# Reading a lipocalin surface through a designed three-residue-at-a-time search

## The charged strand and its surroundings

An arginine flanked by aspartates, one directly before it and one two residues after, is the most distinctive feature of this site. It lies on a strand of a lipocalin/cytosolic fatty-acid binding domain-containing protein from *Pomacea canaliculata*. Proteins of this family typically fold as a β-barrel around a cavity for small hydrophobic ligands. Both the structures and the binding effects described here are computed, not measured.

Target sequence: MEAYTGTWELVKEESTGVEEFIEAYADMPDMEKKRLRHSSSTLTYRRDGDQWFVDSVSGDRTDTMELCLGKEYSYEFGSSEAKATATIENGKIVGTHTSKDKVIKSVSYITGDRLIMEITANGVTMVTKYKRQS

Starting binder, a 70-residue helical minibinder: GKRRKMSPEEMVRALSTLPNIQHKPNFLAQFSAEQLKELLREQYAHFNPEMLAVIIFIIFELEEEEEEEQ

Structure prediction before any mutation:
Amino acid sequence: MEAYTGTWELVKEESTGVEEFIEAYADMPDMEKKRLRHSSSTLTYRRDGDQWFVDSVSGDRTDTMELCLGKEYSYEFGSSEAKATATIENGKIVGTHTSKDKVIKSVSYITGDRLIMEITANGVTMVTKYKRQS
Amino acid sequence: GKRRKMSPEEMVRALSTLPNIQHKPNFLAQFSAEQLKELLREQYAHFNPEMLAVIIFIIFELEEEEEEEQ
Repeated sequence: MEAYTGTWELVKEESTGVEEFIEAYADMPDMEKKRLRHSSSTLTYRRDGDQWFVDSVSGDRTDTMELCLGKEYSYEFGSSEAKATATIENGKIVGTHTSKDKVIKSVSYITGDRLIMEITANGVTMVTKYKRQS
Repeated sequence: GKRRKMSPEEMVRALSTLPNIQHKPNFLAQFSAEQLKELLREQYAHFNPEMLAVIIFIIFELEEEEEEEQ
């Protein structure tokens, strides 16, 4: 986990499968397919005691999320519940979310000065890449 | 407040006031599936994979509920 520490900036031109992945769960007008839009984005991984956090920044907005590593957690929405785990395997963060008969898997890892984040839902994979910010 | 008119940027701003992963799904479940799809289209890069999974599951549940009502 210590290798993740720091701030990472999105590299849109190196990311792949974004349009296909989003289209699997959301219709994309042809214009949006050509211009797939987002503000500049960074992720900051930091530790406070034994707890890890990820700060996401887009424009002037910051969102902080507590990472739940090495144990299962659950969350509810409407009448449904999902269960999730995130574990460290060979330096990779491997996540699994399940609800009913559906599974979403994720893998995050470091290659050189890149943080790679992969998410797979129903066989469709999106890969987003971030470069270490100075 | 009329959450039905909240833009993707406004949704991200509101999420920043809910640091706990367990509170964010309850907030997001108050929107329509179409609003959450727009959030995904416009703000996917703002979210780590764990949050993306949350958004997708909520979209899927809301669409199943809508299909059952038809």

The arginine is the target's Arg61, with Asp60 and Asp63 as its acidic neighbors. Around it are a nonpolar helical patch at Phe21, Ile22 and Tyr25, an aromatic strand at Tyr73, Tyr75 and Phe77, and a basic edge at Lys100 and Lys102. The binder covers these with four helices. Each variant below changes the parent, the best design so far, at three positions or fewer.

## The Ile22 patch and the strands beneath helix 4

The first variant is L40F + A53D + E65K. In the parent, the binder's Leu40 on helix 3 rests on the target's Ile22, Ala53 on helix 4 lies against His97 and Ile104, and Glu65, near the end of helix 4, has no steady partner. Predicted binding is strongly reduced, so the parent stays. Phe40 now reaches Phe21, Ile22 and Met126, and Asp53 adds a hydrogen bond to Ser106, while Lys65 still touches nothing steadily. One plausible cost is placing a charged group beside nonpolar Ile104.

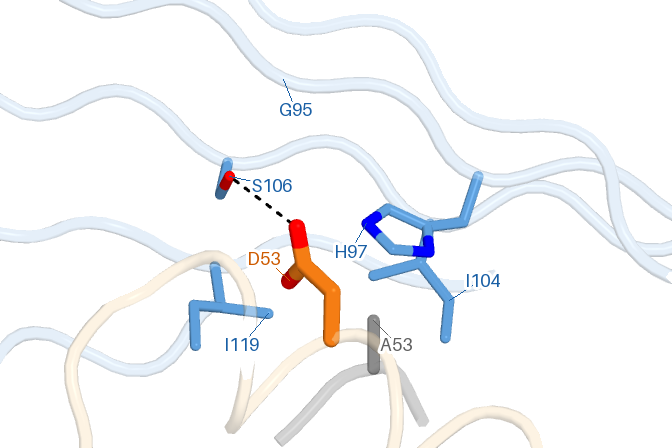
Close-up of A53D, with the old side chain gray, the new one orange and the target's Gly95, His97, Ile104, Ser106 and Ile119 blue. Here and below, any dashes link polar atoms that lie close in one sampled model; the text counts only contacts that most of the models share.

M51A + I58L + F60E changes three helix 4 residues. Met51 sits on the target's Met65, Ile58 on Phe77 and Phe60 on Lys102. The calculation disfavors the set, and the parent is kept. Ala51 and Leu58 hold their old neighbors, and Glu60 gains a salt bridge with Lys102 as well as contact with Tyr25. That new charge pair probably does not repay the nonpolar surface lost with Phe60 and Met51.

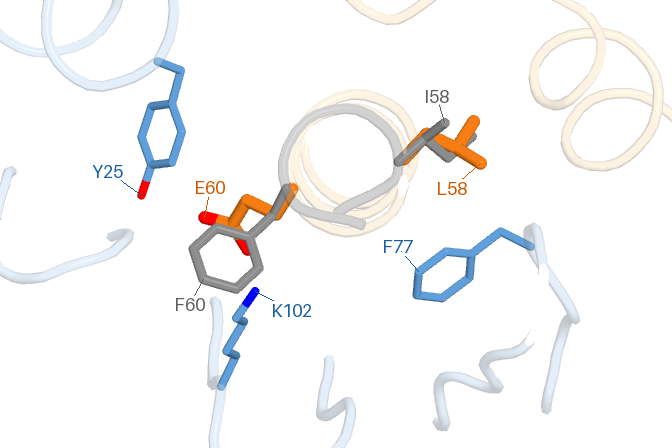
Close-up of F60E and I58L beside the target's Tyr25, Phe77 and Lys102.

## The Tyr130 edge and the two central helices

Next comes Q43G + A45P + E50P. On helix 3, the binder's Gln43 comes only loosely near the target's Ser58 and Arg61, while the backbone of Ala45 hydrogen-bonds to Ser41 and Tyr130. Glu50, on helix 4, lies against His97. Computed binding goes down, and the parent is unchanged. Gly43 loses its contact, Pro45 loses both backbone hydrogen bonds, and Pro50 is left with glancing contacts. Glycine and proline both tend to weaken helices, which may explain the loss.

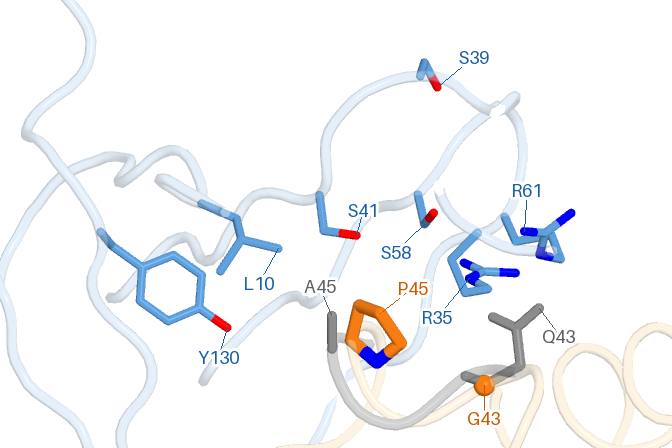
Close-up of A45P and Q43G near the target's Leu10, Arg35, Ser39, Ser41, Ser58, Arg61 and Tyr130.

In L40R + E50A + E61S, Leu40 again starts on the target's Ile22 and Glu50 on His97. Glu61, farther along helix 4, touches Phe77, hydrogen-bonds to Ser80 and forms a salt bridge with Lys100. The combination is predicted to be highly damaging, and the parent remains in place. The model settles on no reliable arrangement, so the new contacts cannot be read. Serine carries no charge with which to replace the Lys100 salt bridge, a likely part of the problem.

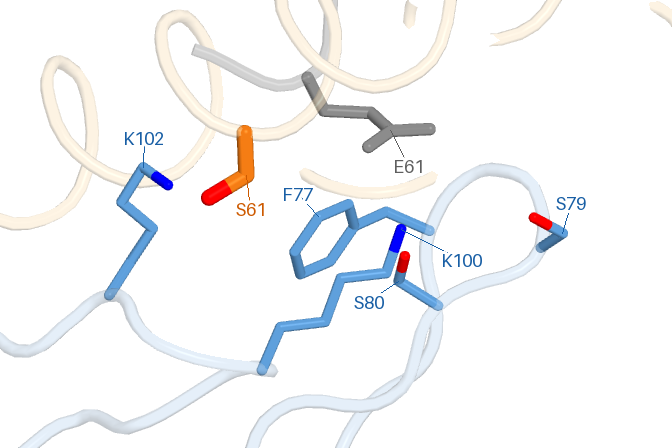
Close-up of E61S by the target's Phe77, Ser79, Ser80, Lys100 and Lys102.

L40D + Y44V + L52V trims the nonpolar face. The binder's Leu40 rests on the target's Ile22, Tyr44 on helix 3 spans Val18, Ile22, Leu36 and Met126, and Leu52 on helix 4 meets Ile119. A predicted loss follows, and the parent carries on. The binder shifts on the target: Asp40 and Val44 have no steady contact, and Val52 only grazes Leu36. Asn26 and Phe47 find new partners, but helix 1 leaves Arg61. Less nonpolar surface probably means a weaker hold on the original position.

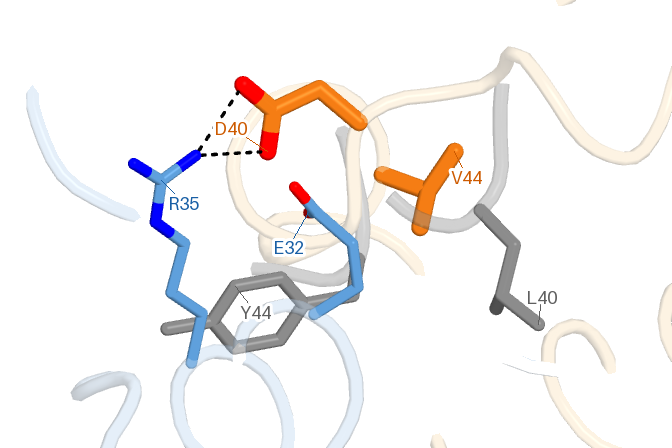
Close-up of Y44V and L40D, with the old binder laid onto the new pose and the target's Glu32 and Arg35 shown.

L15P + E50V + A53S touches helix 1 as well as helix 4. The parent's Leu15 is only loosely near the target's Asp63, Glu50 lies on His97, and Ala53 sits against His97 and Ile104. Predicted binding falls sharply, and the parent is retained. Once more there is no dependable pose from which to read contacts. A proline within helix 1 may disturb that helix, though the other two substitutions could share the blame.

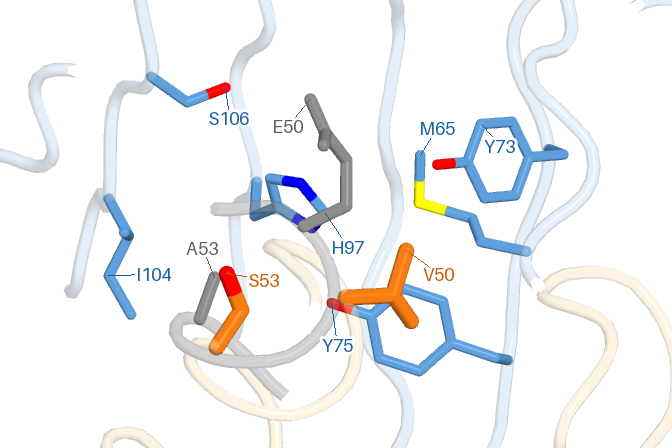
Close-up of E50V and A53S near the target's Met65, Tyr73, Tyr75, His97, Ile104 and Ser106.

With R13A + M51L + V54N, the substitutions span helices 1 and 4. The binder's Arg13 lies against the target's Arg61 despite their like charges, Met51 covers Met65, and Val54 covers Tyr75. The result is reduced predicted binding, and no change to the parent. Ala13 touches nothing steadily, Leu51 keeps Met65, and Asn54 adds a hydrogen bond to Tyr75. Elsewhere, Glu9 leaves Arg61 and His46 loses its hydrogen bond to Ser58. Polar Asn54 may suit this largely nonpolar spot less well than valine.

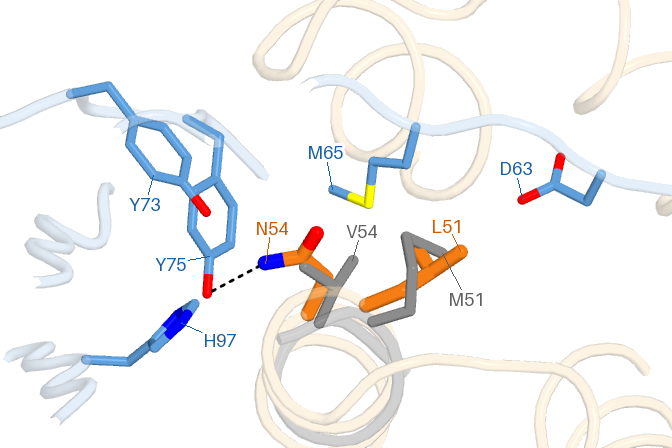
Close-up of V54N and M51L by the target's Asp63, Met65, Tyr73, Tyr75 and His97.

## The Ser56 strand, the Phe77 pocket and the acidic pair

H46L + F57M pairs helix 3 with helix 4. The binder's His46 uses its backbone to hydrogen-bond to the target's Ser56, touches Val57 and Asp63, and hydrogen-bonds to Ser58. Phe57 fills a space lined by Phe77, Ala82, His97, Thr98, Ser99, Lys102 and Ile104. Predicted binding is improved, and this variant becomes the parent. Leu46 keeps the backbone bond and spreads over Arg61 and Thr62 but gives up the Ser58 hydrogen bond. Met57 releases Phe77 and Ala82 and keeps the rest. Methionine is slimmer and more flexible than phenylalanine, which may ease the fit, though the two effects cannot be separated.

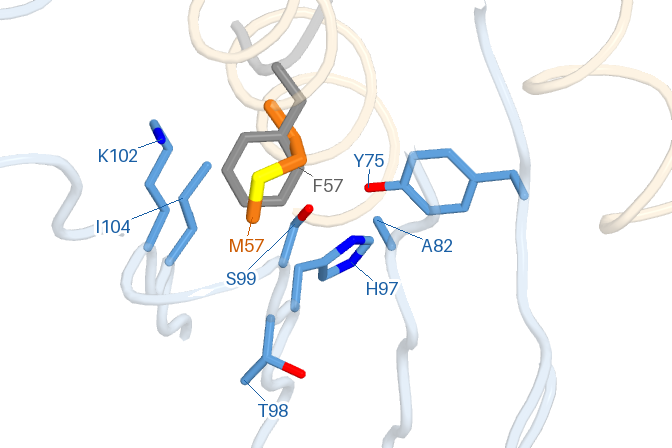
Close-up of F57M near the target's Tyr75, Ala82, His97, Thr98, Ser99, Lys102 and Ile104.

V12F + K24R + P25A works around the acidic pair. On helix 1, the parent's Val12 just reaches the target's Arg61 and Thr62. On helix 2, Lys24 forms a salt bridge with Asp63, hydrogen-bonds to the backbone of Thr64 and touches Met65, while Pro25 rests on Tyr75. The set is favored by the calculation and is carried forward as the parent. Phe12 now covers Arg61, Thr62 and Asp63. Arg24 keeps the salt bridge and Met65 but not the Thr64 bond, and Ala25 stays on Tyr75. The binder's Arg13 also gains a salt bridge with Asp60. The larger Phe12 side chain plausibly helps by covering more of the strand.

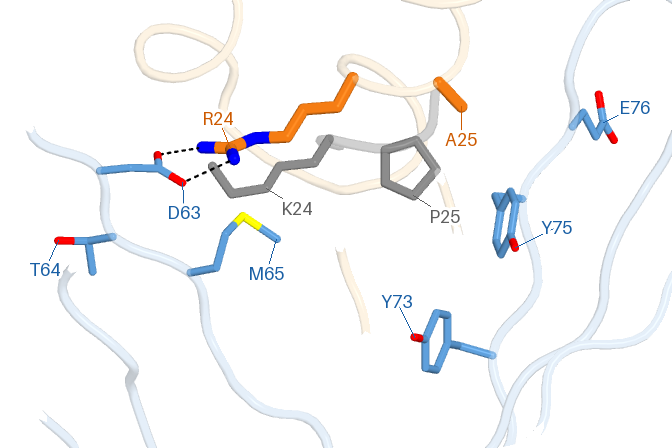
Close-up of K24R and P25A beside the target's Asp63, Thr64, Met65, Tyr73, Tyr75 and Glu76.

In S16N + Q43R + E63D, the binder's Ser16 on helix 1 hydrogen-bonds to the backbone of the target's Thr62 and touches Asp63. Gln43 hydrogen-bonds to Arg61, and the binder's Glu63, on helix 4, sits near the like-charged Glu23. Computed binding declines, leaving the parent as it was. Asn16 keeps only the Asp63 contact, Arg43 merely nears Ser58, and the new Asp63 of the binder approaches Tyr25. An arginine at position 43 brings positive charge toward the target's Arg61, a likely penalty.

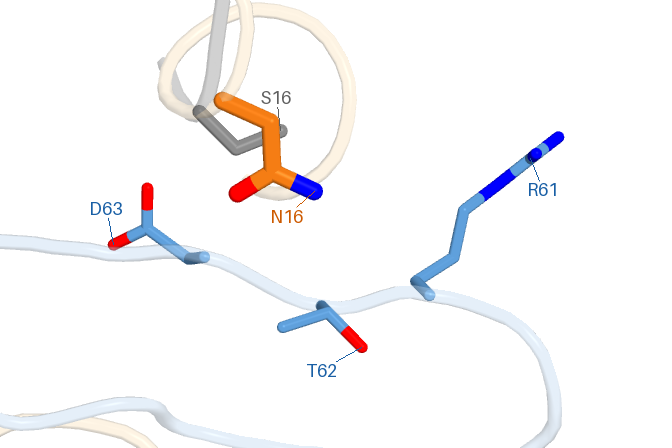
Close-up of S16N near the target's Arg61, Thr62 and Asp63.

## The Tyr25 helix and the start of helix 3

K37R + R41L + N48P centers on helix 3 and the loop after it. The binder's Lys37 is loosely near the target's Ile22 and Glu23, Arg41 lies on Ile22, and Asn48, in the loop, touches Val54. Predicted binding goes up, and the variant becomes the parent. Arg37 now lies over Ile22, Tyr25 and Ala26 and hydrogen-bonds to the backbone of Tyr25. Leu41 and Pro48 keep their predecessors' contacts. Swapping a charged side chain for leucine against Ile22 is a sensible match of nonpolar surfaces, but the gain belongs to the set.

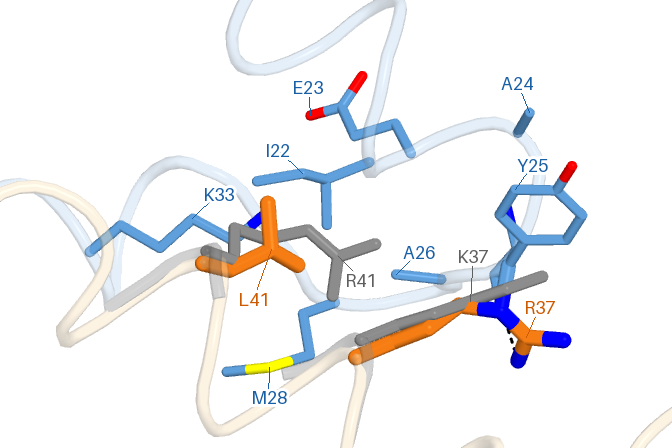
Close-up of R41L and K37R by the target's Ile22, Glu23, Ala24, Tyr25, Ala26, Met28 and Lys33.

## The aromatic strand and the lysine edge

Q22Y + I58Y + E64Q follows. On helix 2, the binder's Gln22 hydrogen-bonds to the backbone of the target's Glu76. On helix 4, Ile58 rests on Phe77, and Glu64 forms salt bridges with Lys100 and Lys102, with Asp101 an unfavorable neighbor. The calculation strongly disfavors this variant, and the parent holds. The pose moves: Tyr22 only skims Tyr73, Tyr58 touches Tyr75 and Phe77, and Gln64 is merely near the two lysines. Neutral glutamine cannot form the lost salt bridges, which probably contributes.

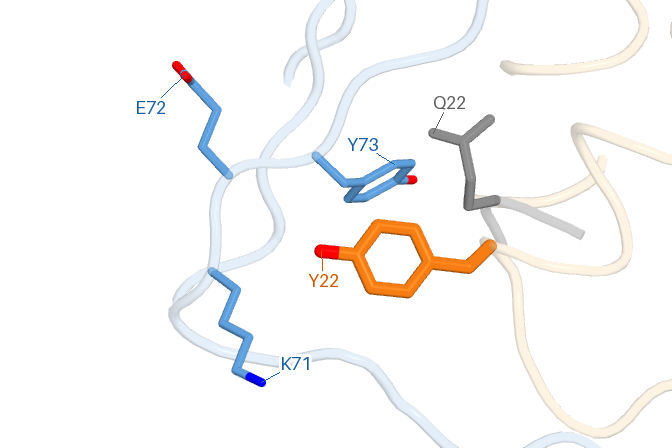
Close-up of Q22Y, with the old binder laid onto the new pose and the target's Lys71, Glu72 and Tyr73 shown.

R37Y + L46Q + E64D revisits three contact positions. The parent's Arg37 covers the target's Ile22, Tyr25 and Ala26 and bonds to the backbone of Tyr25. Leu46 lies along Ser56, Val57 and Ser58, its backbone bonded to Ser56, and Glu64 pairs with Lys100 and Lys102. Predicted binding is essentially unchanged, so nothing is carried forward. Tyr37 keeps Ile22 and Tyr25, Gln46 keeps the backbone bond and adds a hydrogen bond to Arg61, and Asp64 still pairs with Lys102. New polar contacts may offset the lost ones.

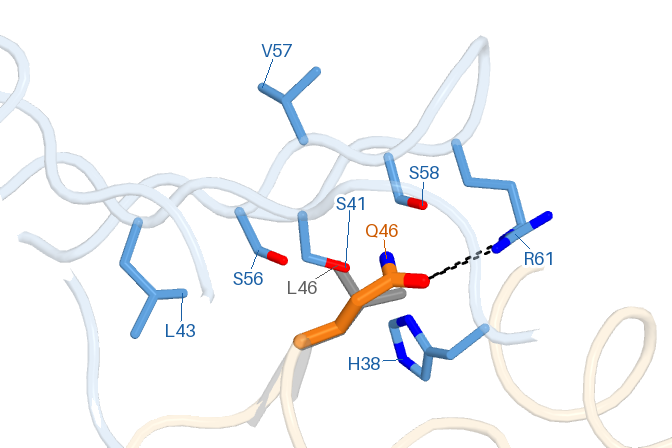
Close-up of L46Q near the target's His38, Ser41, Leu43, Ser56, Val57, Ser58 and Arg61.

## Helix 3 over Ile22, and helix 4 over the barrel strands

R24K + R37K + L41E starts with the binder's Arg24 paired with the target's Asp63, Arg37 over Ile22, Tyr25 and Ala26, and Leu41 on Ile22. It is predicted to be damaging, and the parent stands. Lys24 preserves the salt bridge. Lys37 keeps only Tyr25, losing the backbone hydrogen bond, and Glu41 touches Ile22 and Met31. A negative charge against those nonpolar side chains is a plausible cost.

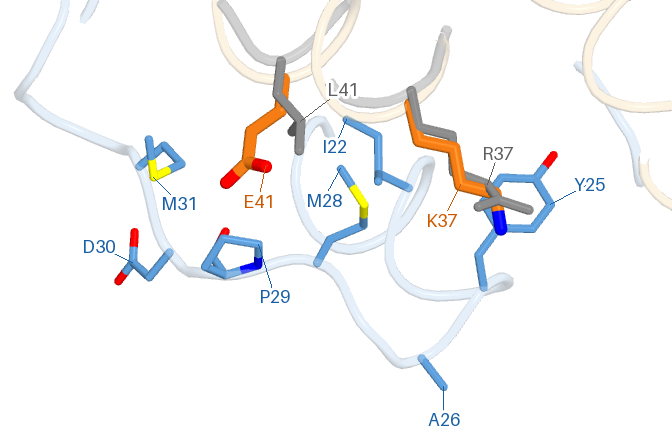
Close-up of L41E and R37K by the target's Ile22, Tyr25, Ala26, Met28, Pro29, Asp30 and Met31.

L52R + V54I + F60V stays on helix 4. The binder's Leu52 meets the target's Ile119, Val54 meets Tyr75, and Phe60 touches Lys102, Ile104 and Ala121. As a set, the substitutions are predicted to be tolerated, with no real change, and the parent is not replaced. Arg52 hydrogen-bonds to Thr128 and Tyr130, Ile54 reaches His97 as well as Tyr75, and Val60 retains only Lys102. Arginine's new polar contacts perhaps balance the nonpolar contact given up.

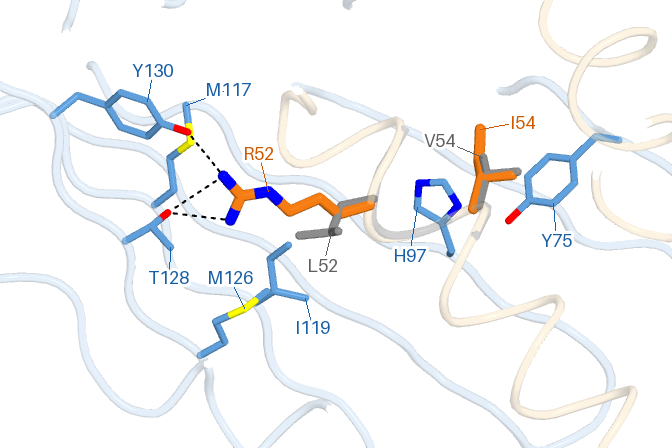
Close-up of L52R and V54I near the target's Tyr75, His97, Met117, Ile119, Met126, Thr128 and Tyr130.

For S16K + A45W + I56V, the parent's Ser16 bonds to the backbone of the target's Thr62 and touches Asp63. Ala45 lies on Leu10 with its backbone bonded to Tyr130, and Ile56, on helix 4, touches Phe21 and Ile104. Predicted binding is reduced, and the parent survives. Lys16 adds a hydrogen bond to the Thr62 side chain, and Val56 keeps its neighbors. Trp45 gains Leu36, Ser41 and a hydrogen bond to Ser58 but loses the backbone bond to Tyr130. Its bulk may be too much for a close helix-to-strand contact.

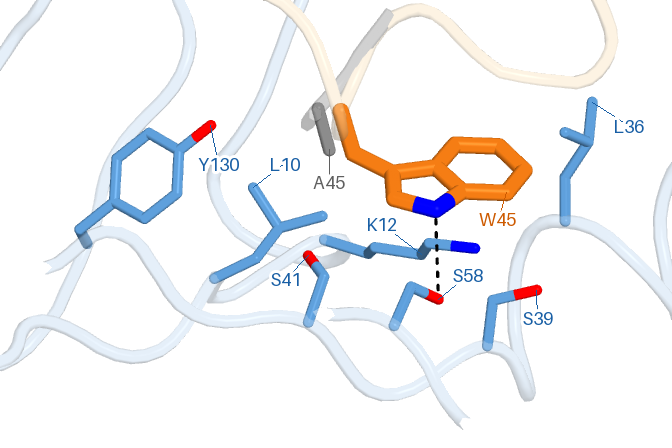
Close-up of A45W by the target's Leu10, Lys12, Leu36, Ser39, Ser41, Ser58 and Tyr130.

R37Y + A53R + I58L returns to three familiar positions: the binder's Arg37 over the target's Tyr25 patch, Ala53 on His97, and Ile58 on Phe77. Computed binding drops, and the parent persists. Tyr37 bonds to the backbone of Glu19 and touches Ile22, Tyr25, Met28 and Met31. Arg53 hydrogen-bonds to His97 and Ser106, and Leu58 keeps Phe77. Leu40, however, leaves Ile22. A long charged side chain in place of alanine may crowd this part of helix 4 despite its added contacts.

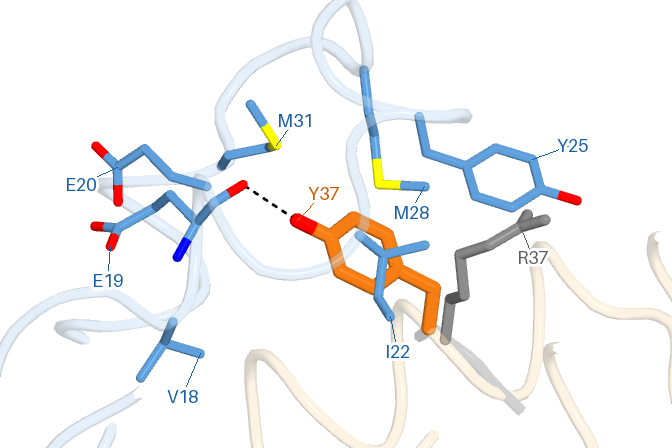
Close-up of R37Y near the target's Val18, Glu19, Glu20, Ile22, Tyr25, Met28 and Met31.

R24A + R37E + M57N begins from the Arg24 salt bridge with the target's Asp63, Arg37 over the Tyr25 patch, and Met57 among Phe77, His97, Thr98, Ser99, Lys102 and Ile104. A large predicted loss results, and the parent is kept. Ala24 touches nothing steadily, Glu37 loses Tyr25, and Asn57 bonds to Tyr75 while keeping only Phe77 and Ile104 from the old group. Alanine cannot make the Asp63 salt bridge, one likely contributor among three.

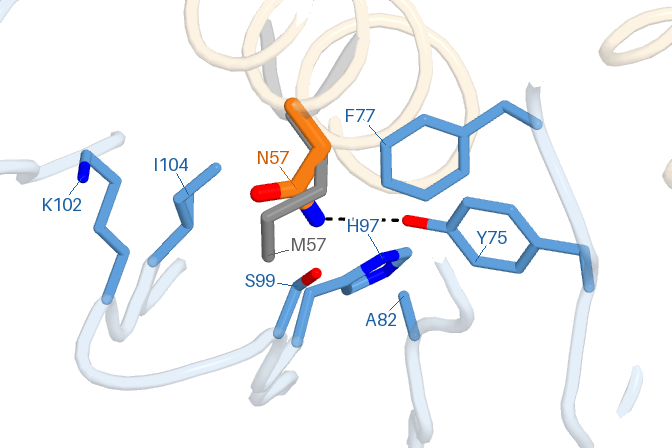
Close-up of M57N by the target's Tyr75, Phe77, Ala82, His97, Ser99, Lys102 and Ile104.

A25L + L40F + V54Q sets out from the binder's Ala25 loosely near the target's Tyr75 and Glu76, Leu40 on Ile22, and Val54 on Tyr75. Predicted binding is greatly reduced, leaving the parent untouched. Yet Leu25 lies firmly on Tyr75, Phe40 spans Phe21, Ile22 and Met126, and Gln54 adds a hydrogen bond to Tyr73. Losses elsewhere include Ile21 from Met65 and Tyr44 from Leu10. The contacts do not account for the size of the drop.

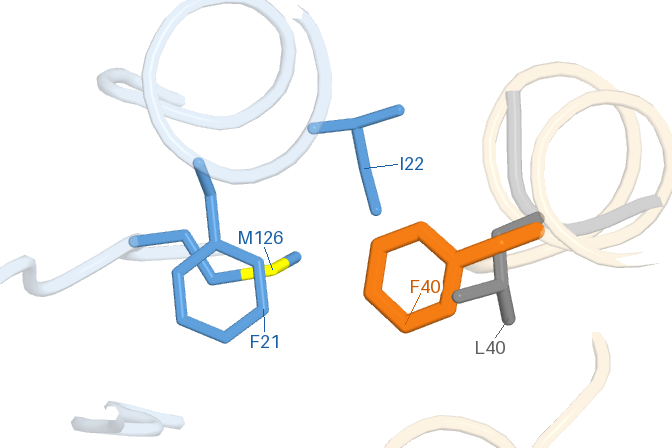
Close-up of L40F near the target's Phe21, Ile22 and Met126.

## The assembled interface

The overall best is the parent established by K37R + R41L + N48P, which also carries H46L, F57M, V12F, K24R and P25A. Its predicted binding is far better than that of the starting design.

Final binder: GKRRKMSPEEMFRALSTLPNIQHRANFLAQFSAEQLRELLLEQYALFPPEMLAVIIMIIFELEEEEEEEQ

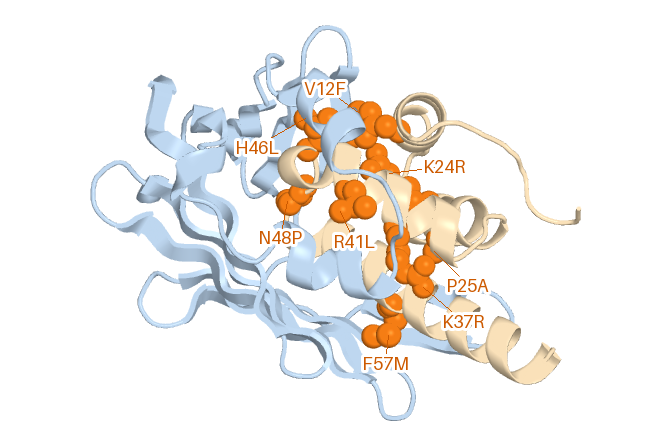
The whole final complex, with the target pale blue, the binder pale orange and the side chains that differ from the start shown as orange spheres.

## What this target wants from a binder

The predictions favor matching each part of the surface in kind. Most substitutions came in sets, so these lessons are tendencies, not isolated effects.

Opposite the target's Asp63, binder position 24 needs a positive charge. Arginine and lysine both keep the salt bridge, and the set with alanine fares far worse. Phenylalanine at position 12 belongs to a favored set and covers the neighboring strand. Opposite Lys100 and Lys102, acids at positions 61 and 64 suit the charge. Aspartate at 64 appears in a tolerated set, whereas neutral replacements at either position appear in strongly disfavored ones.

Over Ile22, the predictions favor leucine at 40 and 41. Charged replacements there, and phenylalanine at 40, occur only in sets that lose. Arginine at 37 suits the Tyr25 patch; tyrosine there gives mixed results, unchanged in one set and reduced in another.

Beneath helix 4, position 53 seems best left as small alanine, since aspartate, serine and arginine all come with losses. Methionine at 57 and a nonpolar residue at 54 look suitable; asparagine at 57, and asparagine or glutamine at 54, accompany losses. Positions 52 and 60 seem more forgiving, as arginine and valine there belong to an unchanged set. So does position 46, where leucine is in a favored set and glutamine in a tolerated one.

Finally, alanine at 45 keeps its backbone bonded to Tyr130, a contact lost with both proline and tryptophan. Proline within the helices is best avoided, although at position 48, in the loop, it is part of a favored set. An added contact is no guarantee: several variants gain hydrogen bonds or nonpolar contacts and are still predicted to bind less well.